# Nanobody substitutions against ribosomal protein eL22

The target is eukaryotic large ribosomal subunit protein eL22.

Target sequence: MRDVQRTERRQQVEERKMQPKTGKKKKPALKFTVDCTHPVEDGIMDSCNFEQFLQERIKVNGKAGNLGGAVTIERNKSKITVTSEVPFSKRYLKYLTKKYLKKNNLRDWLRVVANSKESYELRYFQINQDEEEEEDED

Starting nanobody, numbered sequentially: EVQLLESGGGEVQPGGSLRLSCAASGFSISSNFMHWYRQAPGKQREWVSTINYGGITYYAESVKGRFTISRDNAKNTLYLQMSSLRAEDTAVYYCARFILLYGPQKVWGQGTLVTVKP

All structures and binding outcomes here are computed predictions, not measurements.

## Trial 1: glycine 54 to serine, phenylalanine 98 to tryptophan

The binder's Gly54, in CDR2, grazes target Asn105, while Phe98, in CDR3, nestles against target Asp42, Ile44, Trp109 and Tyr124. What's the binding verdict on these substitutions?

Prediction: Unfavorable, with much weaker binding. The variant cannot be placed reliably, so the start remains the working design. Tryptophan may crowd the site, but either substitution could be responsible.

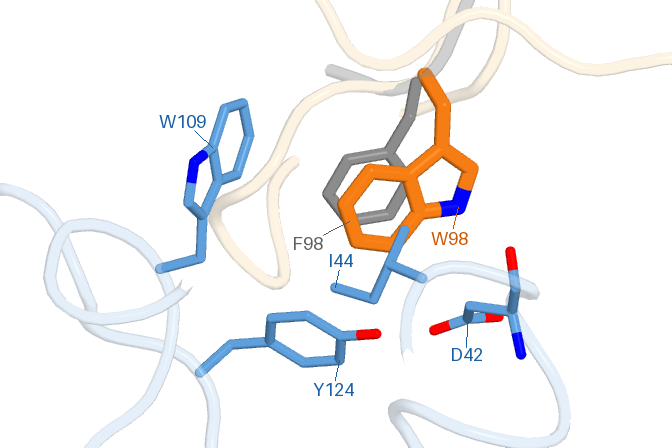
Phenylalanine 98 (gray) to tryptophan (orange), overlaid on the earlier pose, with target Asp42, Ile44, Trp109 and Tyr124 (blue). In every panel, a dashed line is a polar contact in that particular model; the discussion ignores those that don't recur across predictions.

## Trial 2: tyrosine 58 to isoleucine, proline 104 to asparagine

CDR2's Tyr58 contacts target Ile44 and Asp46 and hydrogen-bonds to target Asn104. CDR3's Pro104 rests against target Asp42 and Tyr124. Does this pair make a weaker binder?

Prediction: Yes, far weaker. No dependable binding arrangement emerges, possibly because two contacting rings disappear together.

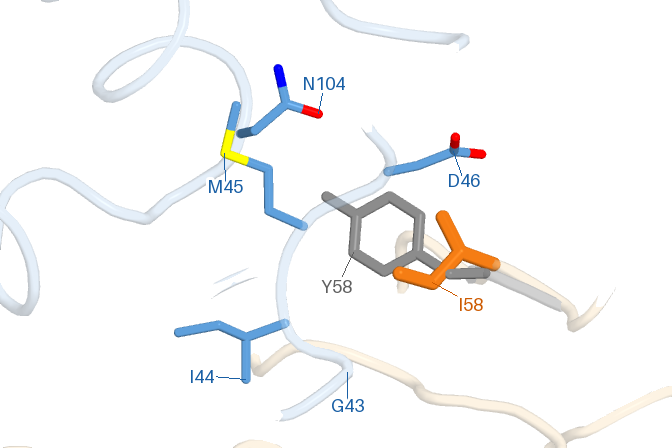
Tyrosine 58 to isoleucine, overlaid on the earlier pose, with target Ile44, Asp46 and Asn104.

## Trial 3: glycine 54 to arginine, leucine 101 to phenylalanine

Binder Gly54 brushes target Asn105, and CDR3's Leu101 has no consistent target contact. Would you expect these substitutions to destabilise the complex?

Prediction: Yes, it is likely greatly destabilised. The binder's placement becomes uncertain. The sparse original contacts don't explain this, though CDR2 may need glycine's flexibility.

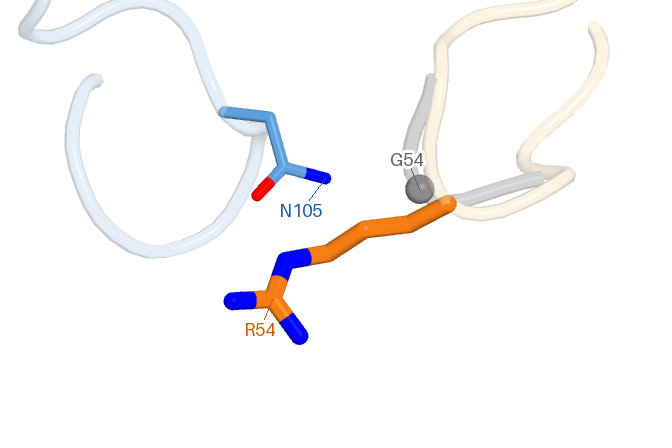
Glycine 54 to arginine, overlaid on the earlier pose, with target Asn105.

## Trial 4: glycine 54 to glutamate, lysine 106 to histidine

Binder Gly54 skims target Asn105. CDR3's Lys106 forms a salt bridge with target Asp42 and hydrogen-bonds to its backbone. Is this pair neutral for binding?

Prediction: No, it's highly detrimental. No clear pose emerges. Histidine, shorter and mostly uncharged, probably suits the aspartate poorly, although losing glycine may also matter.

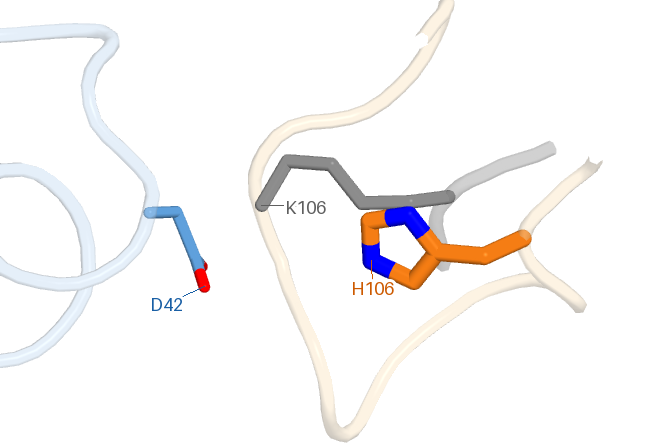
Lysine 106 to histidine, overlaid on the earlier pose, with target Asp42.

## Trial 5: threonine 50 to tyrosine, tyrosine 58 to glutamate

CDR2's Thr50 lies against target Gly43, hydrogen-bonding to its backbone. Binder Tyr58 meets target Ile44, Asp46 and Asn104. If we introduce both substitutions, should the binder improve?

Prediction: No, expect a steep decline. The binding geometry is unresolved. The new tyrosine may be too bulky, and glutamate may repel target Asp46.

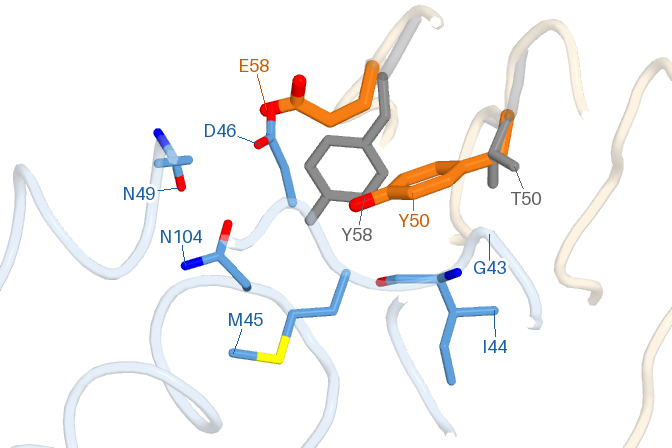
Threonine 50 to tyrosine and tyrosine 58 to glutamate, overlaid on the earlier pose, with target Gly43, Ile44, Asp46 and Asn104.

## Trial 6: tyrosine 58 to tryptophan

Binder Tyr58 leans on target Ile44 and Asp46 and hydrogen-bonds to target Asn104. What's the binding verdict on tryptophan here?

Prediction: Favorable, with stronger binding. This becomes the working design. Trp58 spans target Ile44, Met45 and Asp46, without the hydrogen bond. Binder Asn52 and Tyr53 lose hydrogen bonds to the backbones of target Asn104 and Asn105, respectively, and binder Ile56 loosens against target Asn104. The broader ring's packing apparently outweighs these losses.

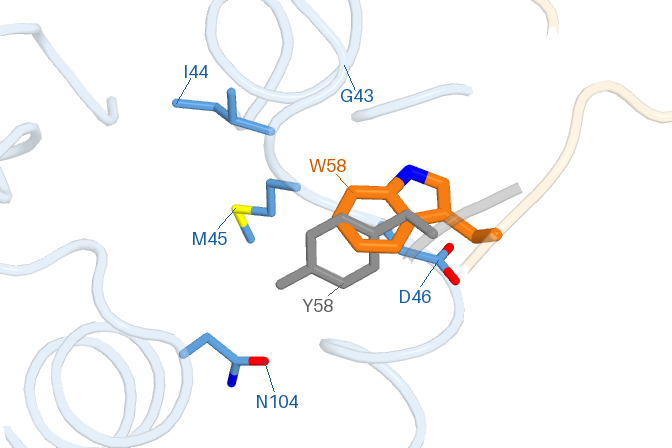
Tyrosine 58 to tryptophan, with target Ile44, Met45, Asp46 and Asn104.

## Trial 7: isoleucine 56 to asparagine, tyrosine 102 to glycine

CDR2's Ile56 now only grazes target Asn104, and CDR3's Tyr102 brushes target Ile127. Do these substitutions weaken binding?

Prediction: Not weaker; stronger, in fact. Both join the working design. Their contacts stay marginal, and binder Tyr53 loses a hydrogen bond it was making to target Trp109. The contacts don't explain the gain, and neither substitution can be credited alone.

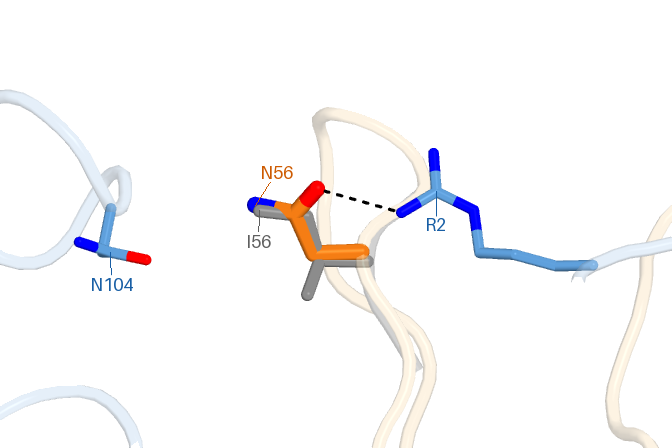
Isoleucine 56 to asparagine, with target Arg2 and Asn104.

## Trial 8: tryptophan 58 to glycine

Binder Trp58 covers target Ile44, Met45 and Asp46. Would you expect glycine to destabilise the complex?

Prediction: Yes, likely severely. The variant has no reliable placement, presumably because no side chain remains here to cover that target loop.

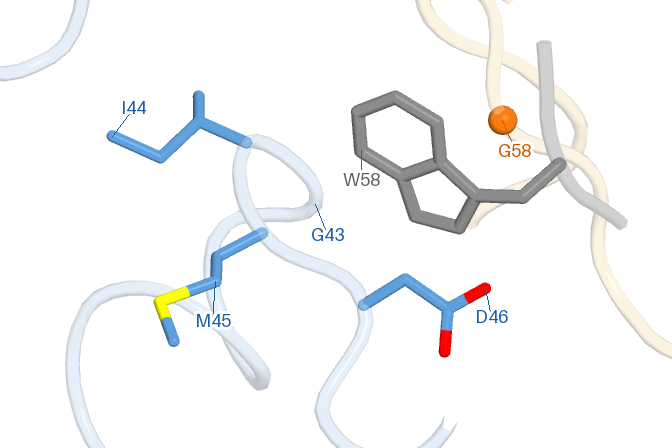
Tryptophan 58 to glycine, with target Gly43 through Asp46.

## Trial 9: tyrosine 53 to proline

CDR2's Tyr53 sits against target Asn105. Is proline a neutral change for binding?

Prediction: No, it's beneficial. Pro53 enters the working design and keeps the same contact. Its constrained backbone may hold CDR2 in a suitable shape.

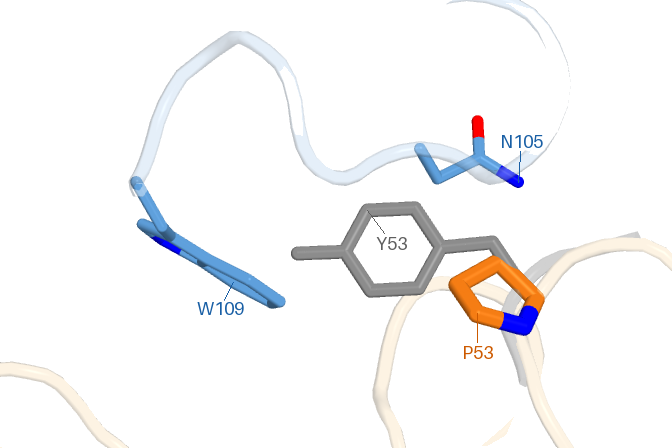
Tyrosine 53 to proline, with target Asn105 and Trp109.

## Trial 10: asparagine 52 to arginine

CDR2's Asn52 makes glancing contact with target Asn104. If we introduce arginine, should the binder improve?

Prediction: No, expect a large decline. Arg52 presses against target Asn104 and hydrogen-bonds to its side chain and backbone. Binder Tyr37, Trp47 and Lys106 also gain contacts. However, binder Phe33 and Pro53 lose target Asn105, and binder Pro104 loses target Asp42. The long side chain may shift the binder into a poorer fit despite the new bonds.

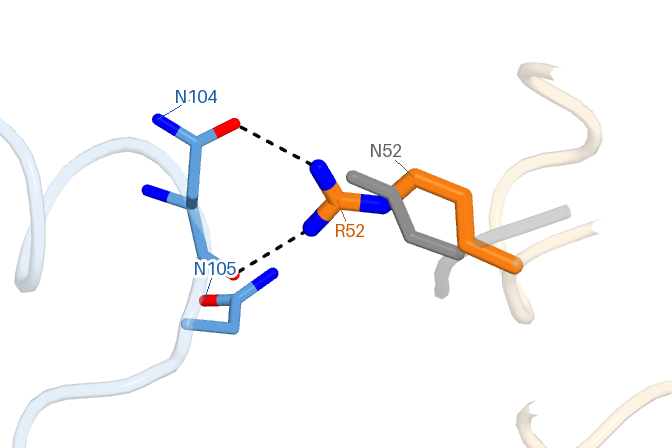
Asparagine 52 to arginine, with target Asn104 and Asn105.

## Trial 11: proline 104 to serine

Binder Pro104 touches target Asp42 and Tyr124. What's the binding verdict on serine?

Prediction: Unfavorable, with much weaker binding. No trustworthy pose emerges. Small, polar serine probably sacrifices both ring packing and CDR3 rigidity.

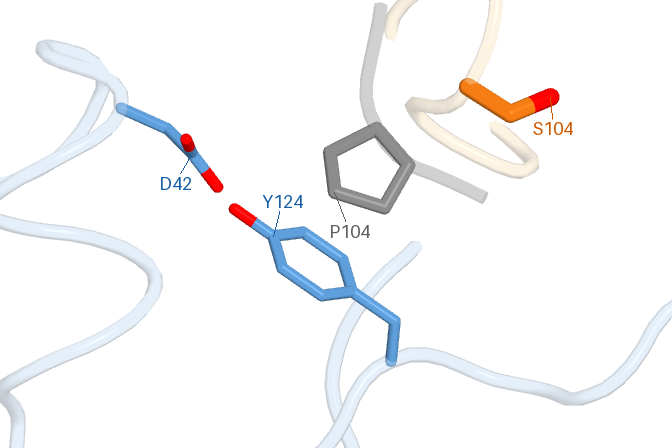
Proline 104 to serine, overlaid on the earlier pose, with target Asp42 and Tyr124.

## Trial 12: proline 104 to valine

The working design retains Pro104 against target Asp42 and Tyr124. Does valine make it a weaker binder?

Prediction: Yes, far weaker. Val104 contacts target Trp109 and Tyr124 but leaves Asp42. Binder Phe98 loses target Tyr124, and binder Lys106 loses its hydrogen bond to the target backbone. Hydrophobicity apparently cannot replace proline's shape.

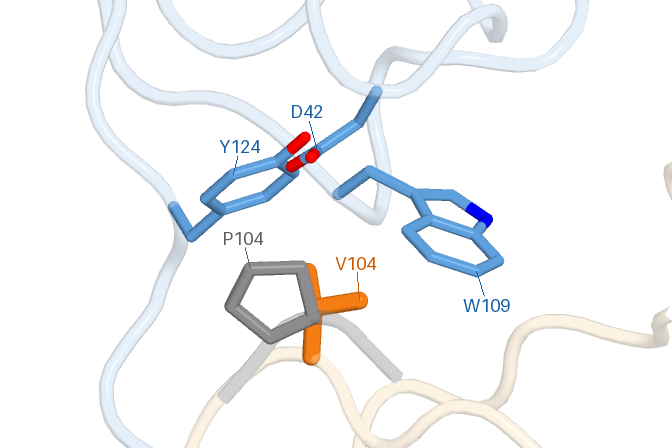
Proline 104 to valine, with target Asp42, Trp109 and Tyr124.

## Trial 13: proline 53 to histidine

Binder Pro53 rests on target Asn105. Would you expect histidine to destabilise the complex?

Prediction: Yes, likely by a wide margin. His53 keeps that contact, and framework Trp47 gains one with target Gly43. Yet binder Phe33 loses target Asn105, and binder Pro104 loses target Asp42, suggesting that proline at 53 helps seat the wider interface.

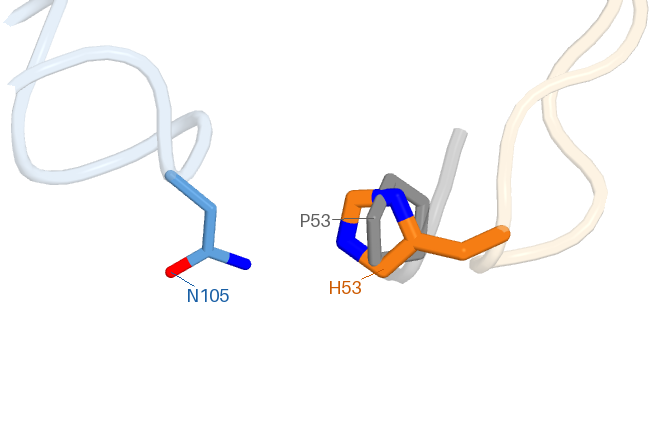
Proline 53 to histidine, with target Asn105.

## Trial 14: phenylalanine 98 to isoleucine

Binder Phe98 bridges target Asp42, Ile44, Trp109 and Tyr124. Is isoleucine neutral for binding?

Prediction: No, it's strongly detrimental. Ile98 retains only target Ile44 and Trp109, while binder Trp47 picks up target Gly43. The smaller, branched side chain seems unable to fill the flat ring's place.

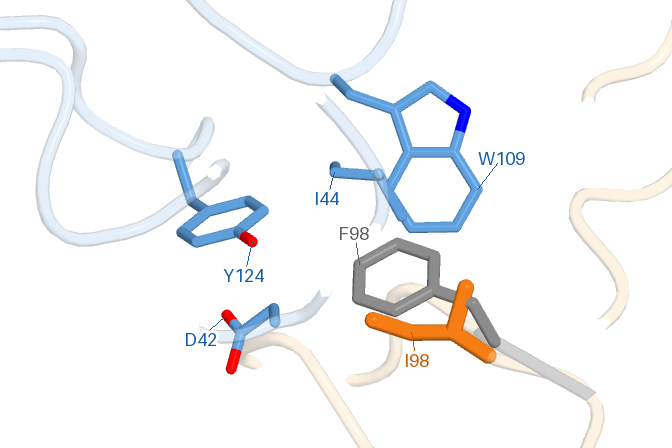
Phenylalanine 98 to isoleucine, with target Asp42, Ile44, Trp109 and Tyr124.

## Trial 15: lysine 106 to aspartate

Binder Lys106 hydrogen-bonds to the backbone of target Asp42. If we introduce aspartate, should binding improve?

Prediction: No, expect a sharp decline. The binder cannot be positioned with confidence. Aspartate's side chain cannot donate that bond and probably repels target Asp42.

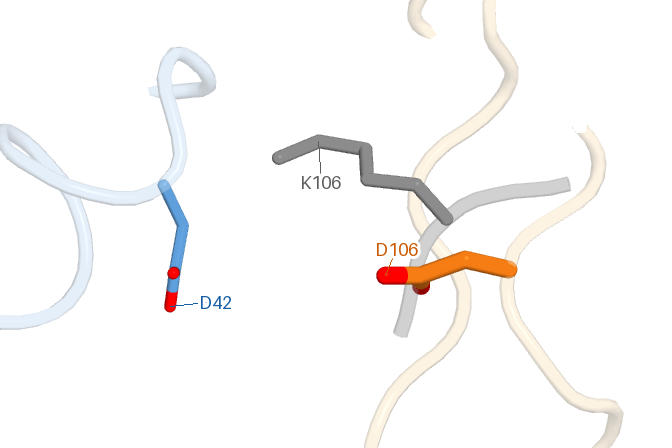
Lysine 106 to aspartate, overlaid on the earlier pose, with target Asp42.

## What this target wants from a binder

The best design overall carries tyrosine 53 to proline, isoleucine 56 to asparagine, tyrosine 58 to tryptophan and tyrosine 102 to glycine. It is predicted to bind far better than the start, with a confidently modelled interface.

Final sequence: EVQLLESGGGEVQPGGSLRLSCAASGFSISSNFMHWYRQAPGKQREWVSTINPGGNTWYAESVKGRFTISRDNAKNTLYLQMSSLRAEDTAVYYCARFILLGGPQKVWGQGTLVTVKP

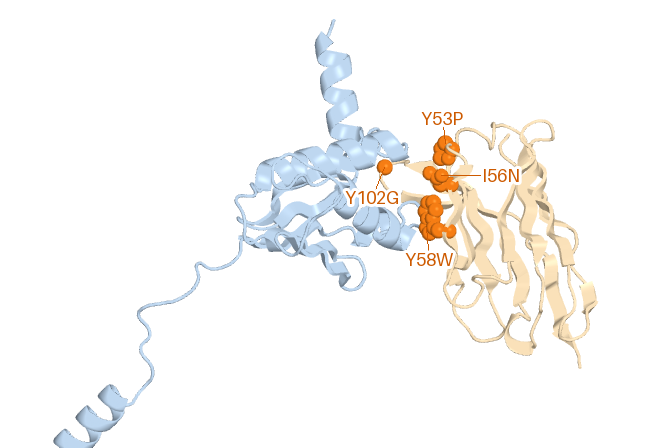
The final complex, with the target pale blue, the binder pale orange and side chains that differ from the start as orange spheres.

The predictions favor aromatic rings sized to their sites: tryptophan at binder position 58 across target Ile44 to Asp46, and phenylalanine at 98 among target Asp42, Ile44, Trp109 and Tyr124. They also favor prolines at binder positions 53 and 104, probably for loop shape, and lysine at 106 donating a hydrogen bond to the backbone of target Asp42.

Binder Phe33 and Leu100 add hydrophobic contact around target Trp109, while binder His35 and Thr50 meet target Gly43, though none is tested alone. Keeping binder Gly54 is prudent, but that evidence comes only from paired substitutions.

The predictions argue against shrinking the binder's rings at 58 and 98, replacing either proline, or introducing arginine at 52 or a negative charge at 106.